The target is a fungal phosphoglycerate mutase family protein, or possibly one domain of it: MKWSLLLVGVTSWMLVIANPTVYLIRHGEKPDNDDDHTLSARGKLRAQCLRRVFGSNSDYDIQLIIAERRKKNGSQRRPYDTVAPLAKDLGLVIDQTCSKWHEECVADVVKKYRGPGNILVCWEHVQLGRIAQELGTETPEHYPKKVFDQIWVDPPPYREITERVSEACPGLDDDAADDDEAE

The starting design is a minibinder of 67 residues: MTYDEVVEWYDEDLFDAEIRLLVELFSKYPMTRKQRNRVAELLYEYDANDPADAEKIKAKAKAIAAE

The two are predicted to dock like this:
């Protein structure tokens, strides 16, 4: 009859784990050649930059990385390639369960996650809005077509994107800002 | 759907042969968005540049559209 008190105490502590914040990013920049499905030189520099932005010394606390499932023919690879250097640094295996067009799958992976820390989702820009909507956002979300550096911050209960901040990659995201702030 | 619409909704990260095949199929068969997504998923299993695989995609797309 004395065992019930210990189980209640342990269970209460384990139920306090907070739901993760979801960070949504676009894949890195692409080459001008439409038949080249790799990252451009800028895109490769962005992939290296993300190691500092989301790395273990950052406040993001990334413990799960989800990216579009790659196709065998070499397409759909840019999201994976963008976060692969970061994933290696963090010792994470990129979750490639979900195909590009299956936003319900992404929402399911997020909502079933019971681990520590936060989630990074790397996708092409059209689907990022659909993923946010499937997670629960009440407003239409549109990732700008010509932008590659926005981090969408989607905290529980995922009803809105609360922040849109630049990755602020040196030499990629600050060239125009130097001119505007020179004086 | 036009070529530009397929690019807009299914992304420019597809090969030209894949885009042209989706344009053909989405123009030929009335489909819901879920049916179109299932047809696009076939591009993970089959190579649209291979004539035999392209015919498999067309046959499966016809079946999906008829559901």
């Amino acid at each position: 009859m004395k065992w019930s008190l210990l189980l209640v105490g342990v269970t209460s502590w384990m139920l306090v784990i907070a739901n993760p914040t979801v960070y949504l990013i676009r894949h890195g920049e692409k080459p001008d050649n439409d038949d080249d499905h790799t990252l451009s030189a800028r895109g490769k520099l962005r992939a290296q930059c993300l190691r500092r932005v989301f790395g273990s010394n950052s406040d993001y606390d990334i413990q799960l990385i989800i990216a579009e499932r790659r196709k065998k023919n070499g397409s759909q690879r840019r999201p994976y390639d963008t976060v692969a250097p970061l994933a290696k640094d963090l010792g994470l295996v990129i979750d490639q369960t979900c195909s590009k067009w299956h936003e319900e799958c992404v929402a399911d992976v997020v909502k079933k996650y019971r681990g520590p820390g936060n989630i990074l989702v790397c996708w092409e820009h059209v689907q990022l809005g659909r993923i946010a909507q499937e997670l629960g956002t009440e407003t239409p979300e549109h990732y700008p077509k010509k932008v590659f550096d926005q981090i969408w911050v989607d905290p529980p209960p995922y009803r809105e994107i609360t922040e849109r901040v630049s990755e602020a990659c040196p030499g990629l995201d600050d060239d125009a800002a130097d001119d505007d702030e020179a004086e | 759907m036009t070529y530009d619409e397929v690019v807009e909704w299914y992304d420019e990260d597809l090969f030209d042969a894949e885009i042209r095949l989706l344009v053909e199929l989405f123009s030929k068969y009335p489909m819901t968005r879920k049916q179109r997504n299932r047809v696009a998923e076939l591009l993970y299993e089959y190579d649209a540049n291979d004539p035999a695989d392209a015919e498999k995609i067309k046959a499966k797309a016809k079946a999906i559209a008829a559901e």

The site is built largely from target loops and is rich in basic residues, including Arg26, Lys30, Lys71, Arg78 and Lys100, with Trp101 offering a broad aromatic surface. The binder meets it with three helices and the loop between helices 1 and 2. All structures and binding effects described here are computed, not measured. Each mutant is compared with the baseline, the best design up to that point, which at first is the starting design.

For the Phe15Tyr mutant, the interface with the target is predicted to bind about as well as before. In the binder's loop, Phe15 rests against target His37, Asn73 and Ser75. Tyrosine stays against His37 and Asn73 and adds a hydrogen bond to the Asn73 backbone, but loses touch with Ser75. Gain and loss may cancel, and the baseline keeps phenylalanine.

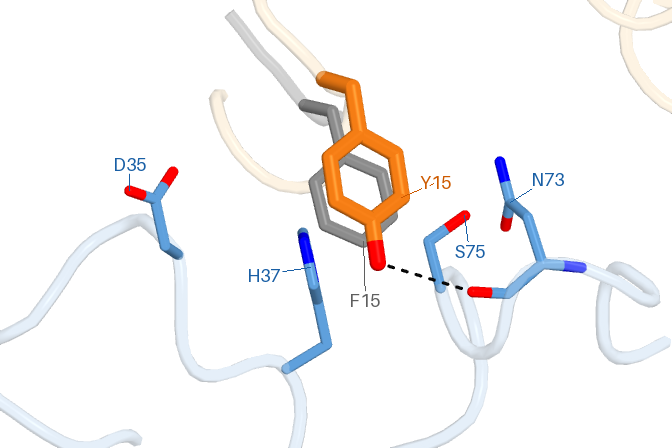
Phe15Tyr beside target His37, Asn73 and Ser75, with the old side chain in gray, the new one in orange and target residues in blue. Each close-up shows one of several predicted models, with close polar atoms joined by dashes; the text follows the consensus of the predictions, so the two can differ.

Under Tyr10Met, in helix 1, modelled binding is essentially unaffected. Either residue lies against target Trp101 and hydrogen-bonds through its backbone to target Lys100, which suggests that this job needs no aromatic ring. Nearby, binder Asp11 gains polar contacts with target Arg26, His27 and Lys30, while binder Leu14 parts from Trp101. These shifts bring no net benefit, and the mutation is set aside.

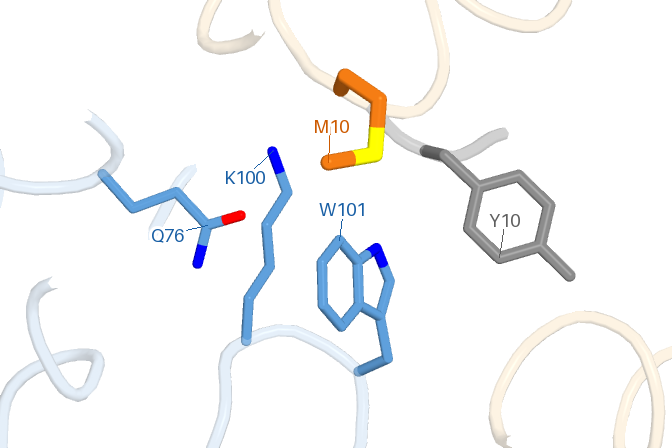
Tyr10Met with target Gln76, Lys100 and Trp101.

The Asp13Gln mutation compromises predicted affinity for the target. From the binder's loop, Asp13 forms a salt bridge with target Arg78 and hydrogen bonds with target His37 and the backbone of Gln76. Glutamine is uncharged and a carbon longer, so it plausibly suits this network in neither charge nor reach. The mutant cannot be placed reliably on the target, leaving its own contacts unknown, and Asp13 stays.

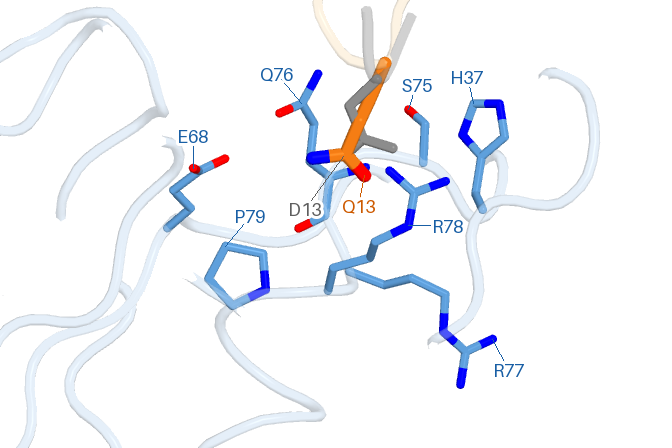
Asp13Gln among target His37, Ser75, Gln76, Arg77 and Arg78.

The Asp13Thr mutant is built from the same baseline, and is computed to be the weaker binder of the pair. It too lacks a dependable model of the complex. Threonine is short and can form hydrogen bonds, so excess length cannot explain both results at this position. What glutamine and threonine have in common is the missing carboxylate, which points to the pairing with target Arg78 and its surrounding hydrogen bonds as the likely loss.

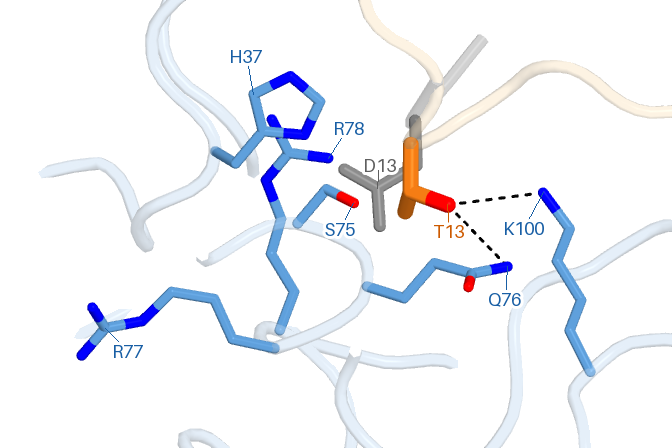
Asp13Thr with target His37, Gln76, Arg78 and Lys100.

The Tyr44Phe mutant is expected to bind less strongly. Tyr44, on binder helix 3, nestles among target Arg69, Lys71, Ser99 and Trp101 and hydrogen-bonds to the target backbone at Arg69 and Lys100. Phenylalanine keeps the ring and lacks only the hydroxyl. Although the mutant's binding geometry is uncertain, so small a change suggests that the hydroxyl's bonds help anchor the helix. Tyrosine is retained.

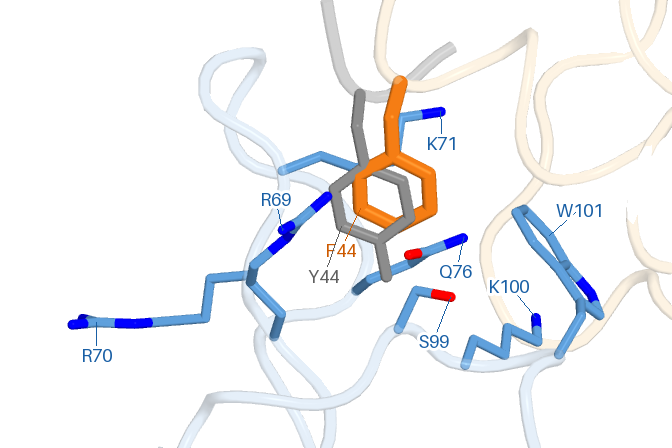
Tyr44Phe among target Arg69, Lys71, Ser99, Lys100 and Trp101.

For the Asp11Asn mutant, predicted binding persists almost unchanged. Asp11, in the binder's loop, leans on target Lys100 and forms a salt bridge with it, whereas the neutral asparagine only grazes that lysine. The bridge apparently contributes little overall, as often happens when charged groups must give up favorable contacts with water in order to pair. The baseline stands.

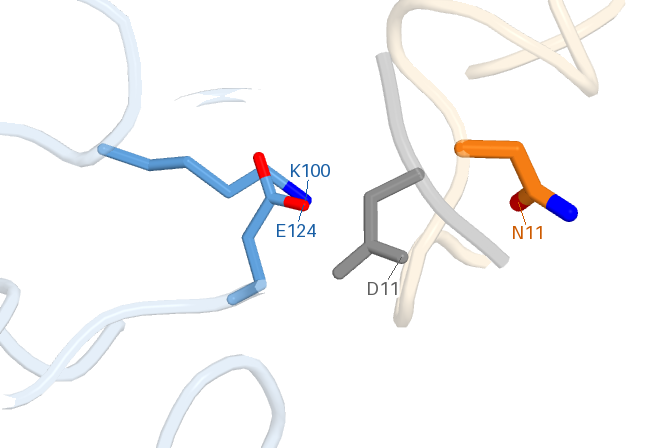
Asp11Asn beside target Lys100 and Glu124.

For the Glu12Ala mutant, the modelled interface binds much as the baseline does. Glu12, also in the loop, forms salt bridges with target Arg26 and Lys30, and alanine keeps only a glancing contact with Lys30. The contacts do not explain why this loss is tolerated. Glu12 remains, but the contrast with Asp13 shows that adjacent acids, each paired with a base, can differ in importance.

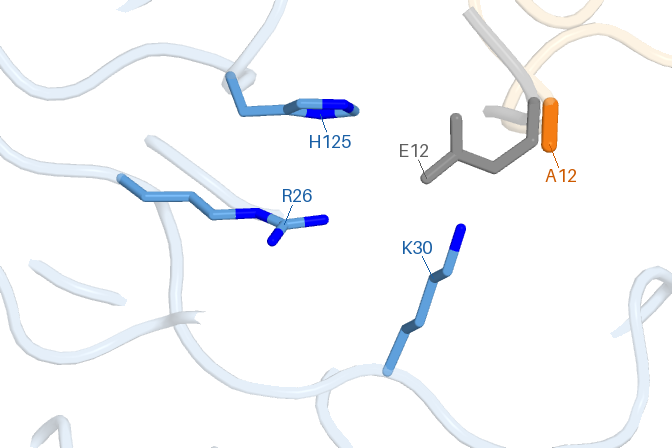
Glu12Ala with target Arg26, Lys30 and His125.

Under Glu18Gln and Tyr44Ser together, computed binding is worse. Glu18, on binder helix 2, makes a salt bridge with target Lys71 and a hydrogen bond with target Asn73, and glutamine removes its charge. Serine at position 44 has a hydroxyl, but neither the ring nor the reach of tyrosine. No trustworthy bound structure emerges, and either mutation or both could be responsible. Neither is kept.

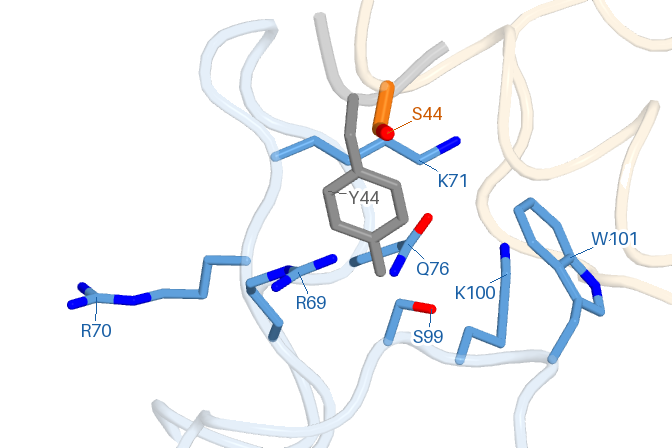
Tyr44Ser with target Arg69, Lys71, Ser99, Lys100 and Trp101.

The Phe15Asn mutation largely spares predicted affinity. The ring's packing against target His37, Asn73 and Ser75 gives way to a light touch on Asn73, and binder Glu18 loses its hydrogen bond to that same residue. Since both tyrosine and asparagine are tolerated, position 15 appears permissive, and the Glu18 hydrogen bond seems dispensable too. The baseline is unchanged.

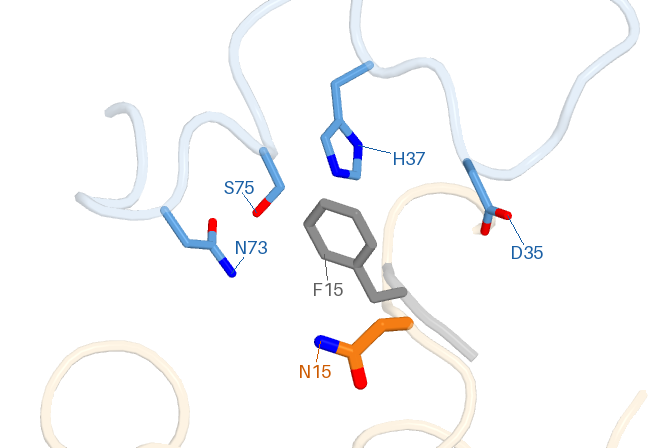
Phe15Asn beside target Asp35, His37, Asn73 and Ser75.

The Ala40Phe mutant, made from that baseline, is predicted to be neither clearly stronger nor clearly weaker. Ala40, on helix 3, already touches target Trp101. Phenylalanine keeps that contact and reaches target Gln76, but binder Leu14 and Tyr44 both lose their packing on Trp101. The larger side chain seems merely to displace its neighbors, so alanine stays.

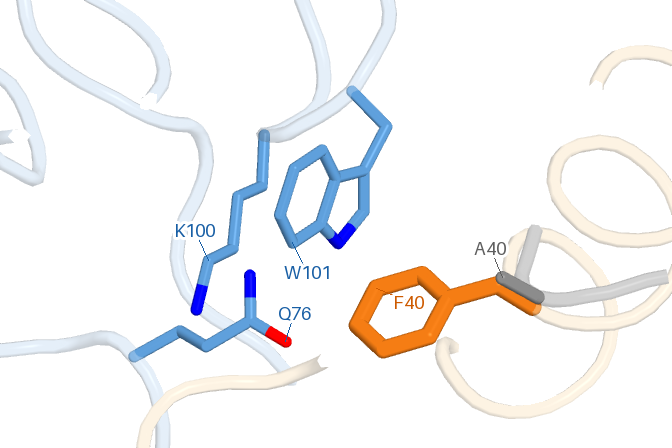
Ala40Phe with target Gln76, Lys100 and Trp101.

The Glu41Met mutant is expected to bind more strongly. Glu41, on helix 3, hydrogen-bonds to target Ser99, whereas methionine settles against target Trp101 and His102. Its flexible, nonpolar side chain suits aromatic surfaces and costs less to remove from water than a carboxylate, which may account for the gain. Further along the helix, the backbone of Leu43 gains a hydrogen bond to target Lys71, and Tyr44 adds packing against target Lys100. This mutant becomes the baseline.

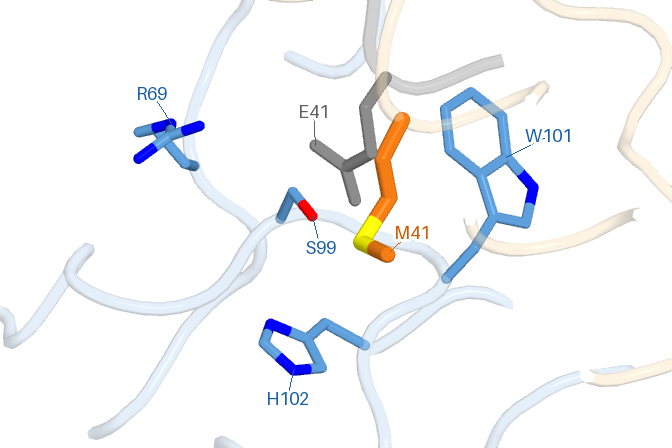
Glu41Met with target Arg69, Ser99, Trp101 and His102.

For the mutant combining Glu8Phe and Tyr44Gln, predicted binding deteriorates sharply. In the baseline, Glu8 on helix 1 forms a salt bridge with target Lys145, which phenylalanine cannot make. Glutamine, meanwhile, removes the Tyr44 ring from its place among target Arg69, Lys71 and Ser99 to Trp101. The new complex is too uncertain to inspect. The earlier Tyr44Phe result makes position 44 a likely contributor, but the effects are not separated, and both mutations are dropped.

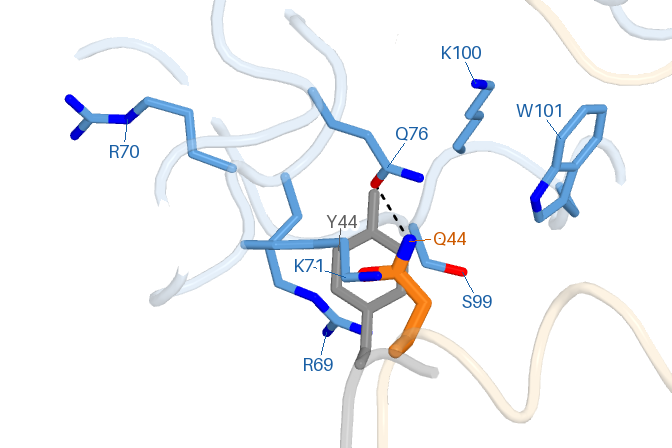
Tyr44Gln among target Arg69, Lys71, Ser99, Lys100 and Trp101.

For the mutant combining Trp9Glu and Tyr10Met, the modelled interface binds better. In the current baseline, Trp9 on helix 1 only brushes target Val126, Gln127 and Arg130, and glutamate likewise makes slight contact with Val126 and Arg130. Met10 preserves the packing on target Trp101 and adds a hydrogen bond to it through the binder backbone. An acid may suit the neighborhood of Arg130 better than a poorly packed tryptophan. However, Tyr10Met was neutral alone only on an earlier baseline, and Trp9Glu is untested alone, so the credit belongs to the pair. Both join Met41 in the baseline.

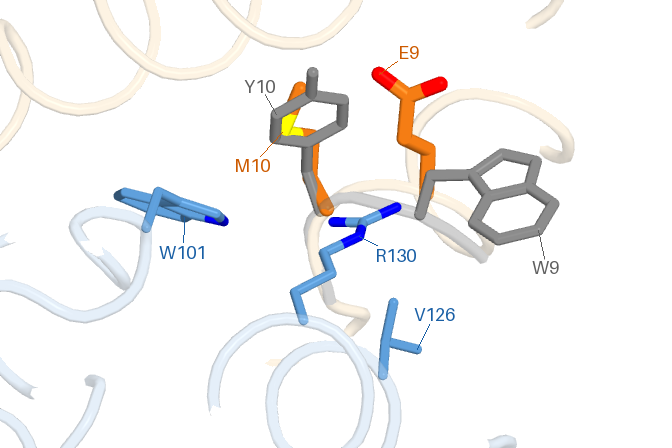
Trp9Glu and Tyr10Met with target Trp101, Val126 and Arg130.

Under Asp11Gly, computed binding is far better. Here Asp11 pairs with target Lys100 but also sits near the like-charged target Glu124, while glycine scarcely contacts these residues or Val126. New hydrogen bonds run from the binder backbone at Glu9, Met10 and Glu12 to target Arg130, Gln127 and Gln76, respectively. Binder Glu18 gives up its hydrogen bond to target Asn73, and binder Lys34 its salt bridge with target Glu104.

Relief of repulsion may help, but Asp11Asn also removed the charge and brought no gain in the starting design. A fuller explanation may be that glycine, being small and conformationally free, lets the neighboring backbone settle against the target. The mutation is carried forward.

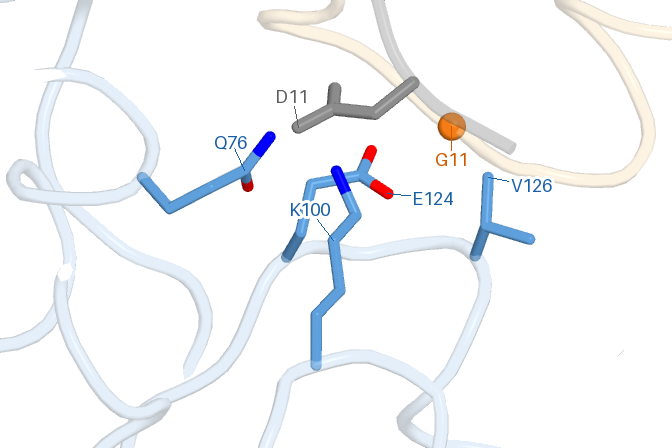
Asp11Gly with target Gln76, Lys100, Glu124 and Val126.

The Glu18Ile mutation severely compromises predicted affinity. In this baseline, the remaining contact of Glu18 is its salt bridge with target Lys71. Isoleucine is branched and nonpolar and offers the lysine no partner, so the lost charge pairing is a reasonable explanation, though there is no reliable bound model to confirm it. Glutamate is retained.

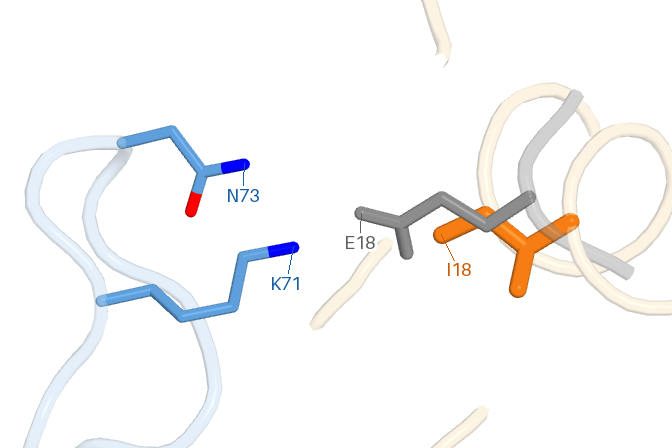
Glu18Ile, laid onto the baseline's pose, beside target Lys71 and Asn73.

The best design overall carries Trp9Glu, Tyr10Met, Asp11Gly and Glu41Met: MTYDEVVEEMGEDLFDAEIRLLVELFSKYPMTRKQRNRVAMLLYEYDANDPADAEKIKAKAKAIAAE

It is predicted to bind far better than the starting design, and its interface is modelled with confidence.

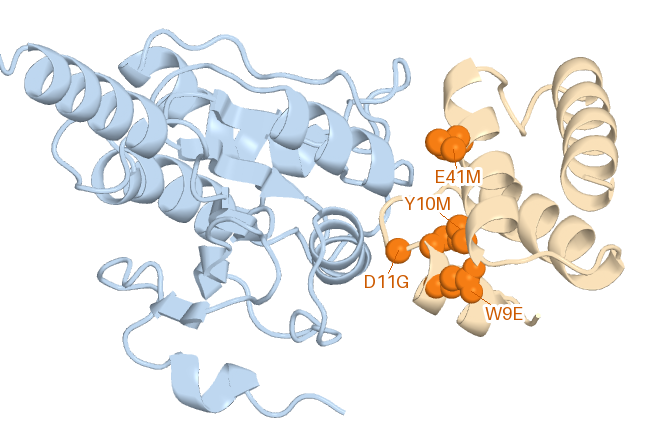
The final complex, with the target in pale blue, the binder in pale orange and the side chains that differ from the start as orange spheres.

Against this target, the predictions favor a binder anchored by Asp13, facing target Arg78 and His37, by Glu18, facing target Lys71, and by Tyr44, whose ring packs between target loops while its hydroxyl bonds to their backbone. Around target Trp101 they favor flexible nonpolar packing, with methionine at binder position 41 and, in combination with Glu9, at position 10. At position 11 they favor glycine, apparently because it lets the adjacent backbone form hydrogen bonds.

Binder positions 12 and 15 tolerate the substitutions tried, and extra bulk at position 40 brings no predicted gain. The changes to avoid are those that remove the carboxylate at position 13 or 18, or that replace Tyr44, even with a residue as similar as phenylalanine.